# Shaping a minibinder against an SRPBCC family protein

The target is an SRPBCC family protein from *Flexivirga*.

Target sequence: MSDVVLVQESSASVARLWQVATDWPGHSRFFPLTTVRVDAGSPGVDLRLHATTRIGPLRLHDPMVVTRWSPPGERGSCELRKTGRILGGRTLLEVEPVGAGSRLRWTTDVGPAPHWLRRLAVPVAKVSAIPLYRHVVRAIAREAEHD

Starting binder sequence: MLEALLKIVEEVMKEPEDPDLNVLLEKLEKAKSVEEIIEVLAEGGSKFNKYLAEFIKAKEELVKAGDMTLEEVKEVISIFVEEFKEEREKYLKQ

Here is the predicted structure of the unmutated complex.
């Protein structure tokens, strides 16, 4: 019970959906209370991302690195791995053609938690993480559909 | 998401007084909007209530977009409160 999978279709082209989905700083528009910053460097493997989420006085830093980068011809995929100290995990983004449009598949590993949090991982994923990622993939698709 | 819970629990575990979580849950059951939930949390003076209110404020955007329901928000709060109660109990026994 460690993976959350969200699938969202879009009328946008594969190339456009990929562009929006992988514009990492643009994710700041999709994740509430979160700012995403990238280090200098080429897109692709070894690019580092830094997501910061603010909850009142708390700052939650979530550093990541791109571990796979395969932009479309027909299909695109990329993988992010969390590099922070608290929880590991990975996110896989895949874009593929569907008819005249496209489909985004967002797979994220919620990972095992410390033993005192194990009771939280599954219920929190069901009631909070899934709605959040559903919101994000829908927002990505909507933005991709507007030029 | 679990990182947010971890940080909230870590910060409030040091608080000398327990919030009155049963009264909180009773008031939240009656809430008819995310705005009311935030107001209920703001009435409490504890750090637990304040941090939870900020976390729930992010969910307001999801509810307005139709990506999350009010009942799902209430269930998130229930889970936080129940897990905080259990962890607070363990902390106080040390």
């Amino acid at each position: 019970m460690s993976d959350v999978v969200l699938v969202q279709e879009s009328s946008a082209s594969v190339a456009r959906l990929w562009q929006v989905a992988t514009d990492w700083p643009g994710h700041s528009r999709f994740f509430p209370l979160t700012t995403v910053r990238v280090d200098a460097g080429s897109p692709g493997v070894d690019l580092r991302l830094h997501a910061t989420t603010r909850i009142g006085p708390l700052r939650l830093h979530d550093p990541m690195v791109v571990t796979r980068w395969s932009p479309p011809g027909e299909r695109g995929s990329c993988e992010l791995r969390k590099t922070g100290r608290i929880l590991g995990g990975r996110t896989l983004l895949e874009v593929e053609p569907v008819g005249a449009g496209s489909r985004l598949r967002w797979t994220t590993d919620v990972g095992p938690a410390p033993h005192w949090l194990r009771r939280l991982a599954v219920p929190v994923a069901k009631v909070s993480a899934i709605p959040l990622y559903r919101h994000v993939v829908r927002a990505i698709a909507r933005e991709a559909e507007h030029d | 998401m679990l990182e947010a819970l971890l940080k909230i629990v870590e910060e409030v575990m040091k608080e000398p007084e327990d919030p009155d979580l049963n009264v909180l849950l009773e008031k939240l059951e009656k809430a008819k909007s995310v705005e009311e939930i935030i107001e209920v949390l703001a009435e409490g003076g504890s750090k637990f209530n304040k941090y939870l209110a900020e976390f729930i404020k992010a969910k307001e955007e999801l509810v307005k977009a139709g990506d999350m329901t009010l009942e799902e928000v209430k269930e998130v709060i229930s889970i936080f409160v129940e897990e905080f109660k259990e962890e607070r109990e363990k902390y106080l026994k040390q």

Every structure and every verdict on binding here comes from a computed prediction, not a measurement.

## The faces of binder helices 4 and 5

Problem: Does glycine in place of Ala58, with leucine in place of Val76, compromise recognition of the target?

Solution: No, predicted recognition improves greatly. In helix 4, Ala58 rests on target Leu33, whereas glycine only grazes Pro32 and Leu33. In helix 5, leucine meets target Val127 and Ser128 as valine does, perhaps filling the space better. Neither change can claim the credit alone, and both carry forward as the current lead.

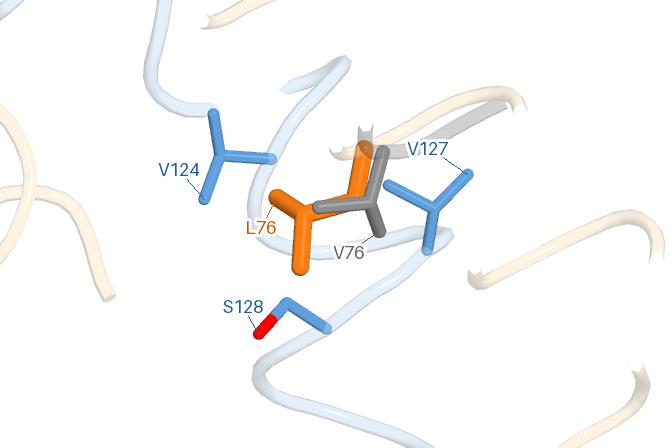
Leucine (orange) replaces binder Val76 (gray) beside target Val124, Val127 and Ser128 (blue). Throughout, dashed lines are the polar contacts of just the one model drawn; the text counts only contacts that most of the models share.

Problem: What's the likely effect of alanine in place of Leu76?

Solution: Likely a large loss in binding. Alanine keeps target Val127 but no longer reaches Ser128. Binder Lys59 also loses its hydrogen bond to that serine, and binder Leu2 leaves target Leu120. This site appears to need hydrophobic bulk.

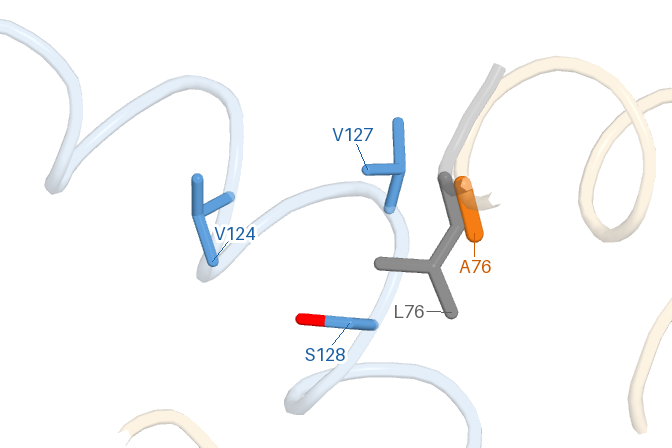
Alanine replaces Leu76 near target Val124, Val127 and Ser128.

Problem: Does a mutant with phenylalanine in place of Tyr51 and valine in place of Glu54 outperform the current lead?

Solution: No, it is predicted to underperform badly. In the lead, helix 4 lays Tyr51 on target Pro57 and Leu58, and Glu54 on target Ile55 and Gly56. The mutant cannot be placed reliably, and we cannot tell whether the missing hydroxyl or the shorter, uncharged valine is responsible.

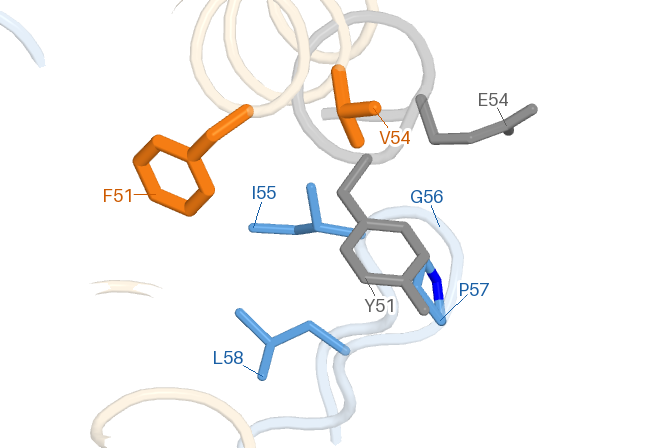
Phenylalanine and valine replace Tyr51 and Glu54 near target Ile55, Gly56, Pro57 and Leu58.

Problem: Does threonine in place of Leu62 make the binder bind better?

Solution: No, modelled binding is far worse. Leu62, in helix 4, nestles among target Pro32, Leu132 and His135, while the mutant finds no convincing fit. A small polar side chain probably cannot span this largely nonpolar patch.

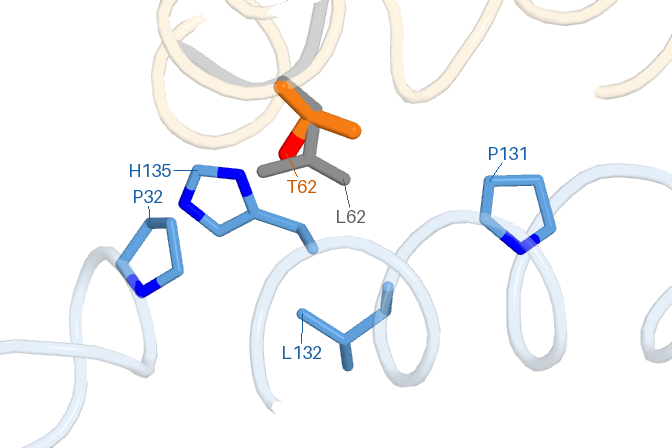
Threonine replaces Leu62, overlaid on the earlier pose, near target Pro32, Pro131, Leu132 and His135.

Problem: Any binding penalty from lysine in place of Ala65 and aspartate in place of Glu75?

Solution: Yes, a heavy predicted penalty. In the lead, Ala65 in helix 4 just brushes target His135, and Glu75 in helix 5 lies against target Val127. The mutant's placement is uncertain, and either change could be at fault.

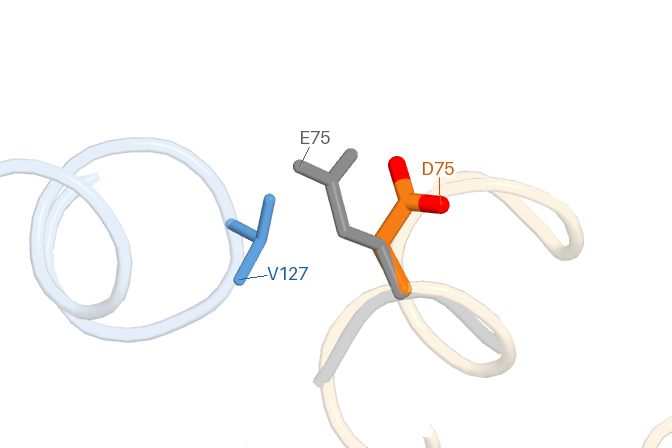
Aspartate replaces Glu75, overlaid on the earlier pose, near target Val127.

Problem: Do leucines in place of Met68 and Ile79 give the target a stronger partner?

Solution: No, the prediction is for a much weaker one. Loop residue 68 still touches target Pro131, but residue 79 in helix 5 keeps target Pro123 while losing Val124. Binder Leu76 also loses target Ser128, and new contacts from binder Val9 and Glu87 to target Trp116 do not compensate. Both changes stay hydrophobic, which suggests that shape matters.

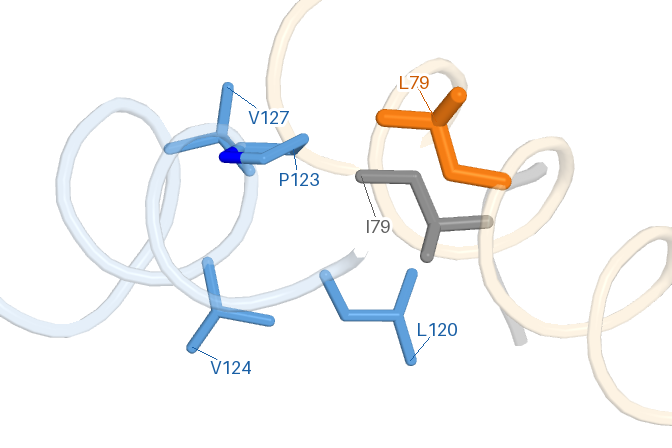
Leucine replaces Ile79 near target Leu120, Pro123, Val124 and Val127.

## The start of binder helix 1

Problem: Does phenylalanine in place of Glu3 compromise recognition?

Solution: No, predicted recognition is essentially unaffected. Glu3 touches target Leu60 and Leu87 but sits near the like-charged Asp62. Phenylalanine removes that pairing and contacts target Ile86 and Leu87, while binder Lys7 loses target Leu58. Gains and losses may cancel, and Glu3 stays.

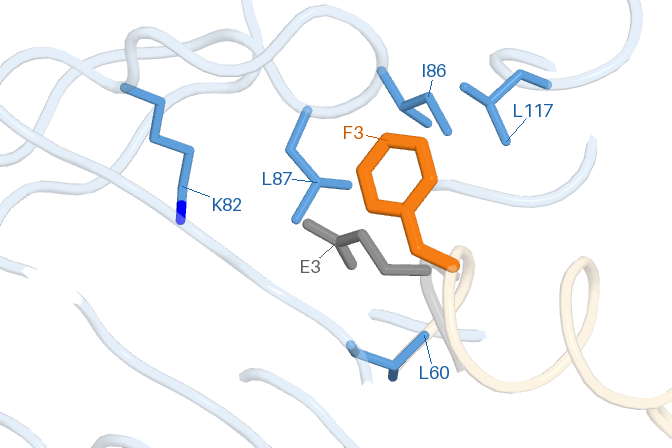
Phenylalanine replaces Glu3 near target Leu60, Lys82, Ile86 and Leu87.

Problem: What should we expect from valine in place of Ala4?

Solution: A predicted gain in binding. Alanine scarcely reaches target Ile55 and Leu60, whereas valine settles against Ile55. Its extra methyl groups plausibly close a small hydrophobic gap. Val4 joins the current lead.

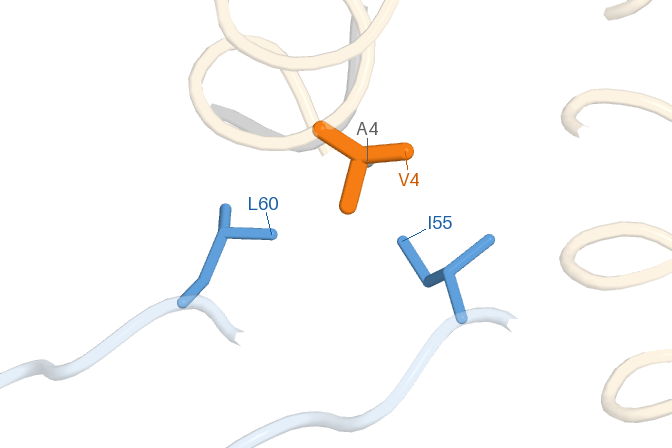
Valine replaces Ala4 beside target Ile55 and Leu60.

## The binder's loops and neighbouring helices

Problem: Is it correct that isoleucine in place of Met1, with glutamate in place of Asp67, outperforms the current lead?

Solution: Incorrect; predicted binding falls far short, with no dependable bound arrangement. In the lead, flexible Met1 reaches target Val124, Ser128, Ala129 and Leu132. The binder's loop residue Asp67 makes a backbone hydrogen bond with target Arg134, a hydrogen bond with His135 and a salt bridge with Arg138. Branching at the first site or extra length at the second could spoil these fits.

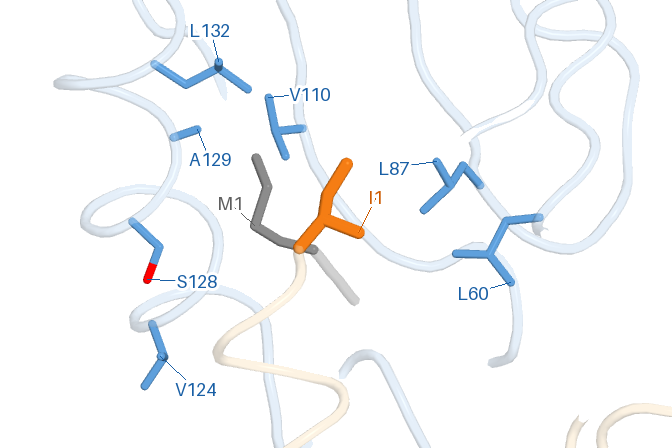
Isoleucine replaces Met1 near target Val124, Ser128, Ala129 and Leu132.

Problem: Does valine in place of Ile77 improve binding?

Solution: No, computed binding stays about the same. Neither residue at this helix 5 position makes lasting contact with the target, and Ile77 stays.

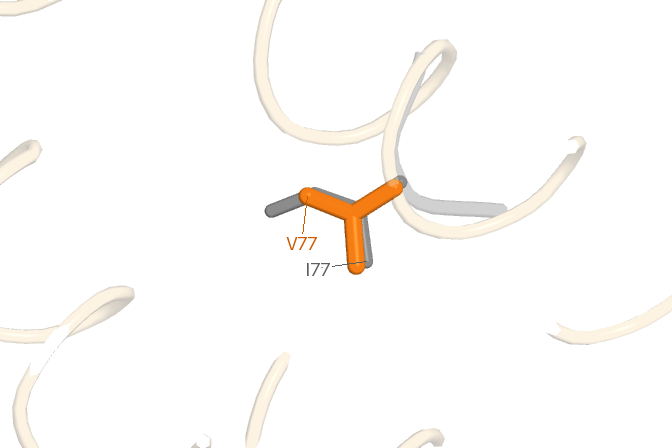
Valine replaces Ile77, with no target residue near enough to draw.

Problem: Is there a penalty for arginine in place of Glu3 and histidine in place of Met68?

Solution: Yes, a large one is predicted, and the binder's position becomes unclear. In the current lead, Glu3 forms a salt bridge with target Lys82, and Met68 covers target Pro131. Arginine might repel that lysine, or polar histidine might suit the proline poorly.

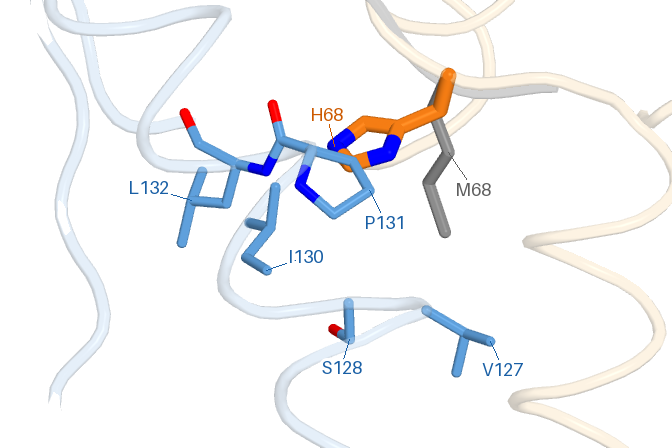
Histidine replaces Met68, overlaid on the earlier pose, near target Val127, Pro131 and Leu132.

Problem: Would glutamate in place of Leu6 and phenylalanine in place of Leu62 give the target a stronger partner?

Solution: No, a far weaker one by prediction, with no trustworthy docking. Leu6 in helix 1 normally lies on target Trp116 and Leu117, an unwelcoming place for a charge. Phenylalanine may also be too bulky for leucine's niche by target Pro32, Leu132 and His135.

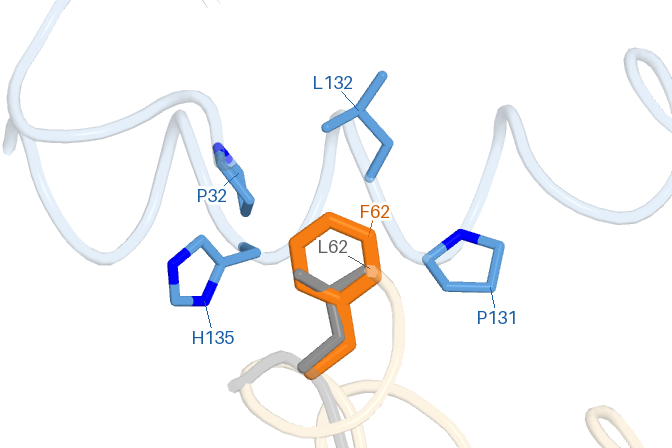
Phenylalanine replaces Leu62 near target Pro32, Pro131, Leu132 and His135.

Problem: Does leucine in place of Met13 compromise recognition?

Solution: No, modelled recognition hardly moves. This helix 1 position has no consistent target contact either way, and the lead keeps methionine.

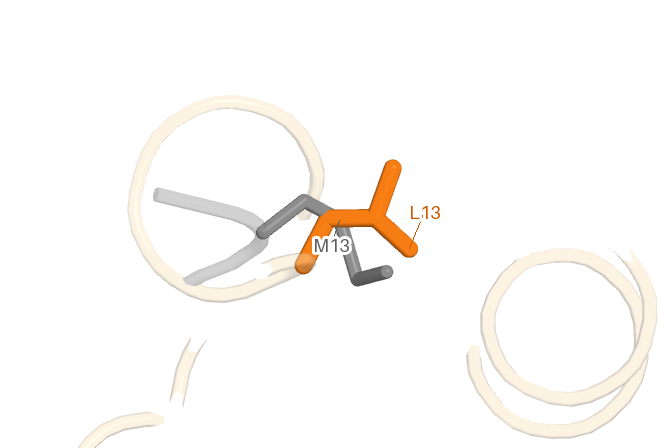
Leucine replaces Met13, with no target residue close enough to show.

## Around target Ile55, Leu58 and Val127

Problem: What's the likely effect of tyrosine in place of Phe55 and leucine in place of Glu72?

Solution: Likely a large loss in binding. Residue 55 in helix 4 comes away from target Ile55. In helix 5, Glu72 rests on target Val127, but leucine only skims Lys126 and Val127. The whole binder shifts: its Met1 and Ile79 lose target Val124, and its Glu61 loses target His135. This mutant cannot separate the two changes.

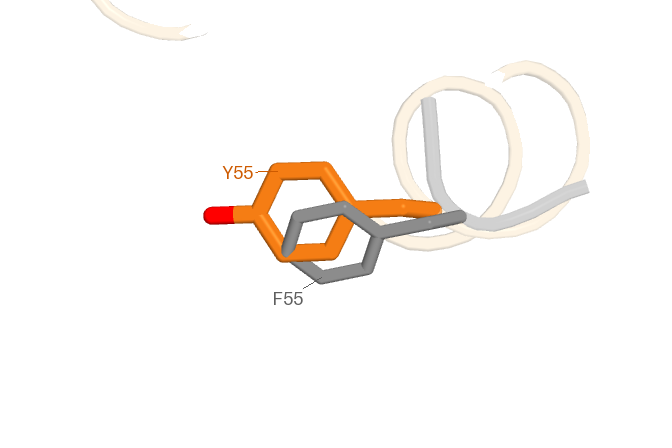
Tyrosine replaces Phe55, with the old binder overlaid on the new pose and no target residue near enough to draw.

Problem: Does aspartate in place of Glu75, on its own, outperform the current lead?

Solution: No, it is predicted to underperform by a wide margin. Aspartate still touches target Val127, and only binder Glu61's contact with target His135 disappears, so the contacts explain little. Still, this change could account for the earlier loss when it accompanies Lys65.

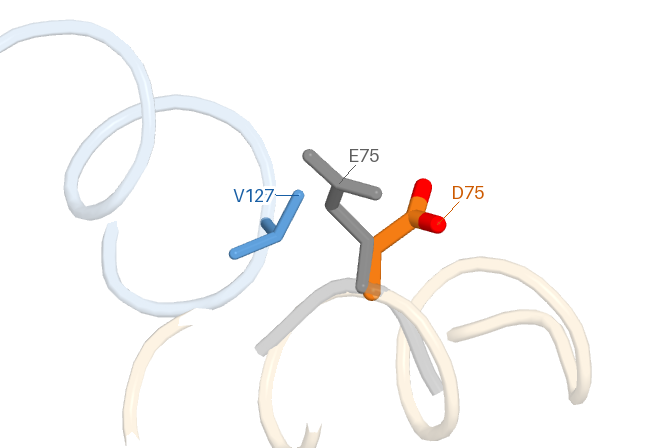
Aspartate replaces Glu75 beside target Val127.

Problem: Do isoleucine in place of Glu3 and tyrosine in place of Phe55 make binding better?

Solution: No, predicted binding stays about level, and neither is kept. Isoleucine gives up the salt bridge to target Lys82, but removes the charge near Asp62 and touches Leu60 as well as Leu87. Tyrosine keeps target Ile55 this time. That points to Leu72 in the earlier pair, without proving it responsible.

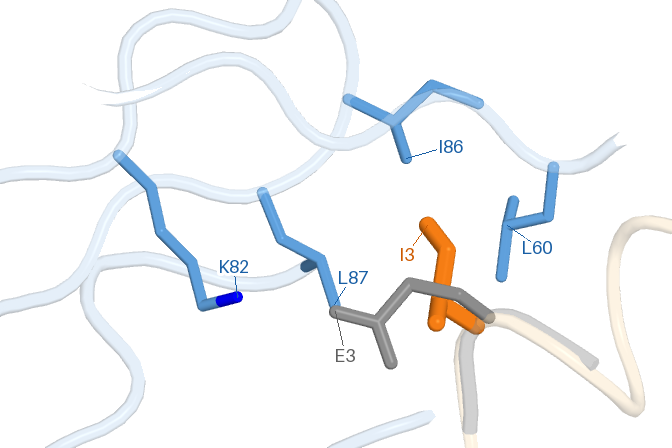
Isoleucine replaces Glu3 near target Leu60, Lys82, Ile86 and Leu87.

Problem: Any binding penalty from tryptophan in place of Gly58?

Solution: Yes, a severe computed penalty. Where glycine hardly meets the target, tryptophan presses on target Pro32, Leu33, Thr53 and Ile55 and hydrogen-bonds to the Pro32 backbone. Other contacts form too, but binder Met1, Glu11 and Glu61 lose target Val124, Leu58 and His135, respectively. The big ring may act as a wedge, so added contact need not mean a better fit.

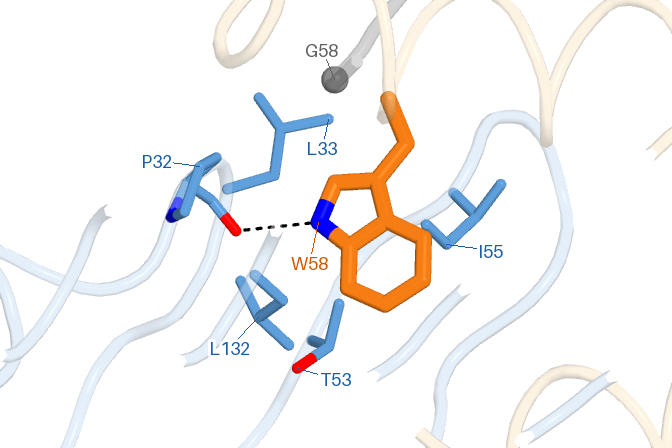
Tryptophan replaces Gly58 near target Pro32, Leu33, Thr53 and Ile55.

Problem: Does alanine in place of Glu11 give the target a stronger partner?

Solution: No, a roughly equivalent one is expected. This helix 1 position touches target Leu58 either way, so its charge seems dispensable. Binder Lys7 gains a hydrogen bond to the backbone of target Arg59, while binder Met1 and Glu83 lose target Leu132 and Trp116, respectively. Glu11 stays.

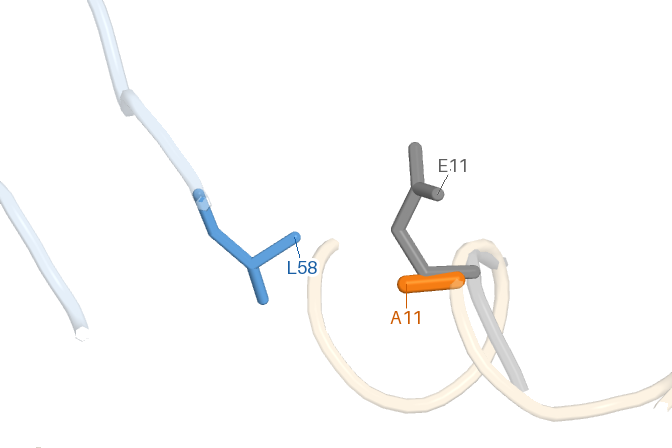
Alanine replaces Glu11 beside target Leu58.

## The whole interface

The best design carries Val4, Gly58 and Leu76. Its interface is confidently modelled, and its predicted binding is far better than the starting binder's.

Final sequence: MLEVLLKIVEEVMKEPEDPDLNVLLEKLEKAKSVEEIIEVLAEGGSKFNKYLAEFIKGKEELVKAGDMTLEEVKELISIFVEEFKEEREKYLKQ

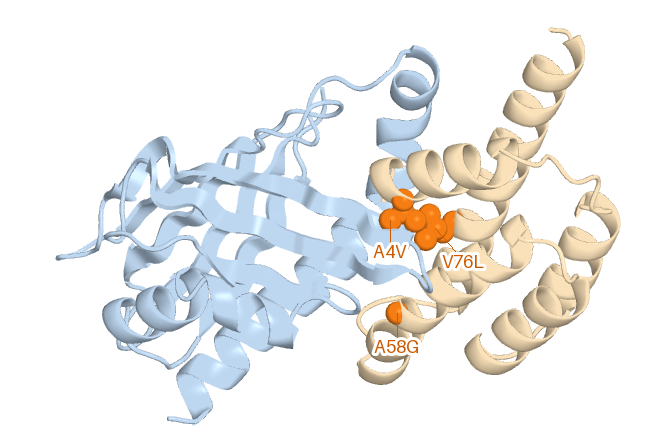
The final complex shows the target in pale blue and the binder in pale orange, with changed side chains as orange spheres.

So what does this target want? The predictions favor closely fitted hydrophobic side chains: binder Leu76 against target Val127 and Ser128, Leu62 among target Pro32, Leu132 and His135, and Val4 against target Ile55. They also favor a tiny residue at binder position 58 and glutamate over aspartate at 75.

Paired changes suggest, less firmly, keeping the binder's nonpolar Met1, Leu6, Met68 and Ile79, along with Tyr51, Glu54, Glu72 and the polar network around Asp67. Binder positions 11, 13 and 77 tolerate the changes tried, and position 3 accepts hydrophobic residues.

The predictions argue against shrinking Leu76, putting a small polar residue at 62 or crowding position 58. Even a conservative swap at this interface can be costly.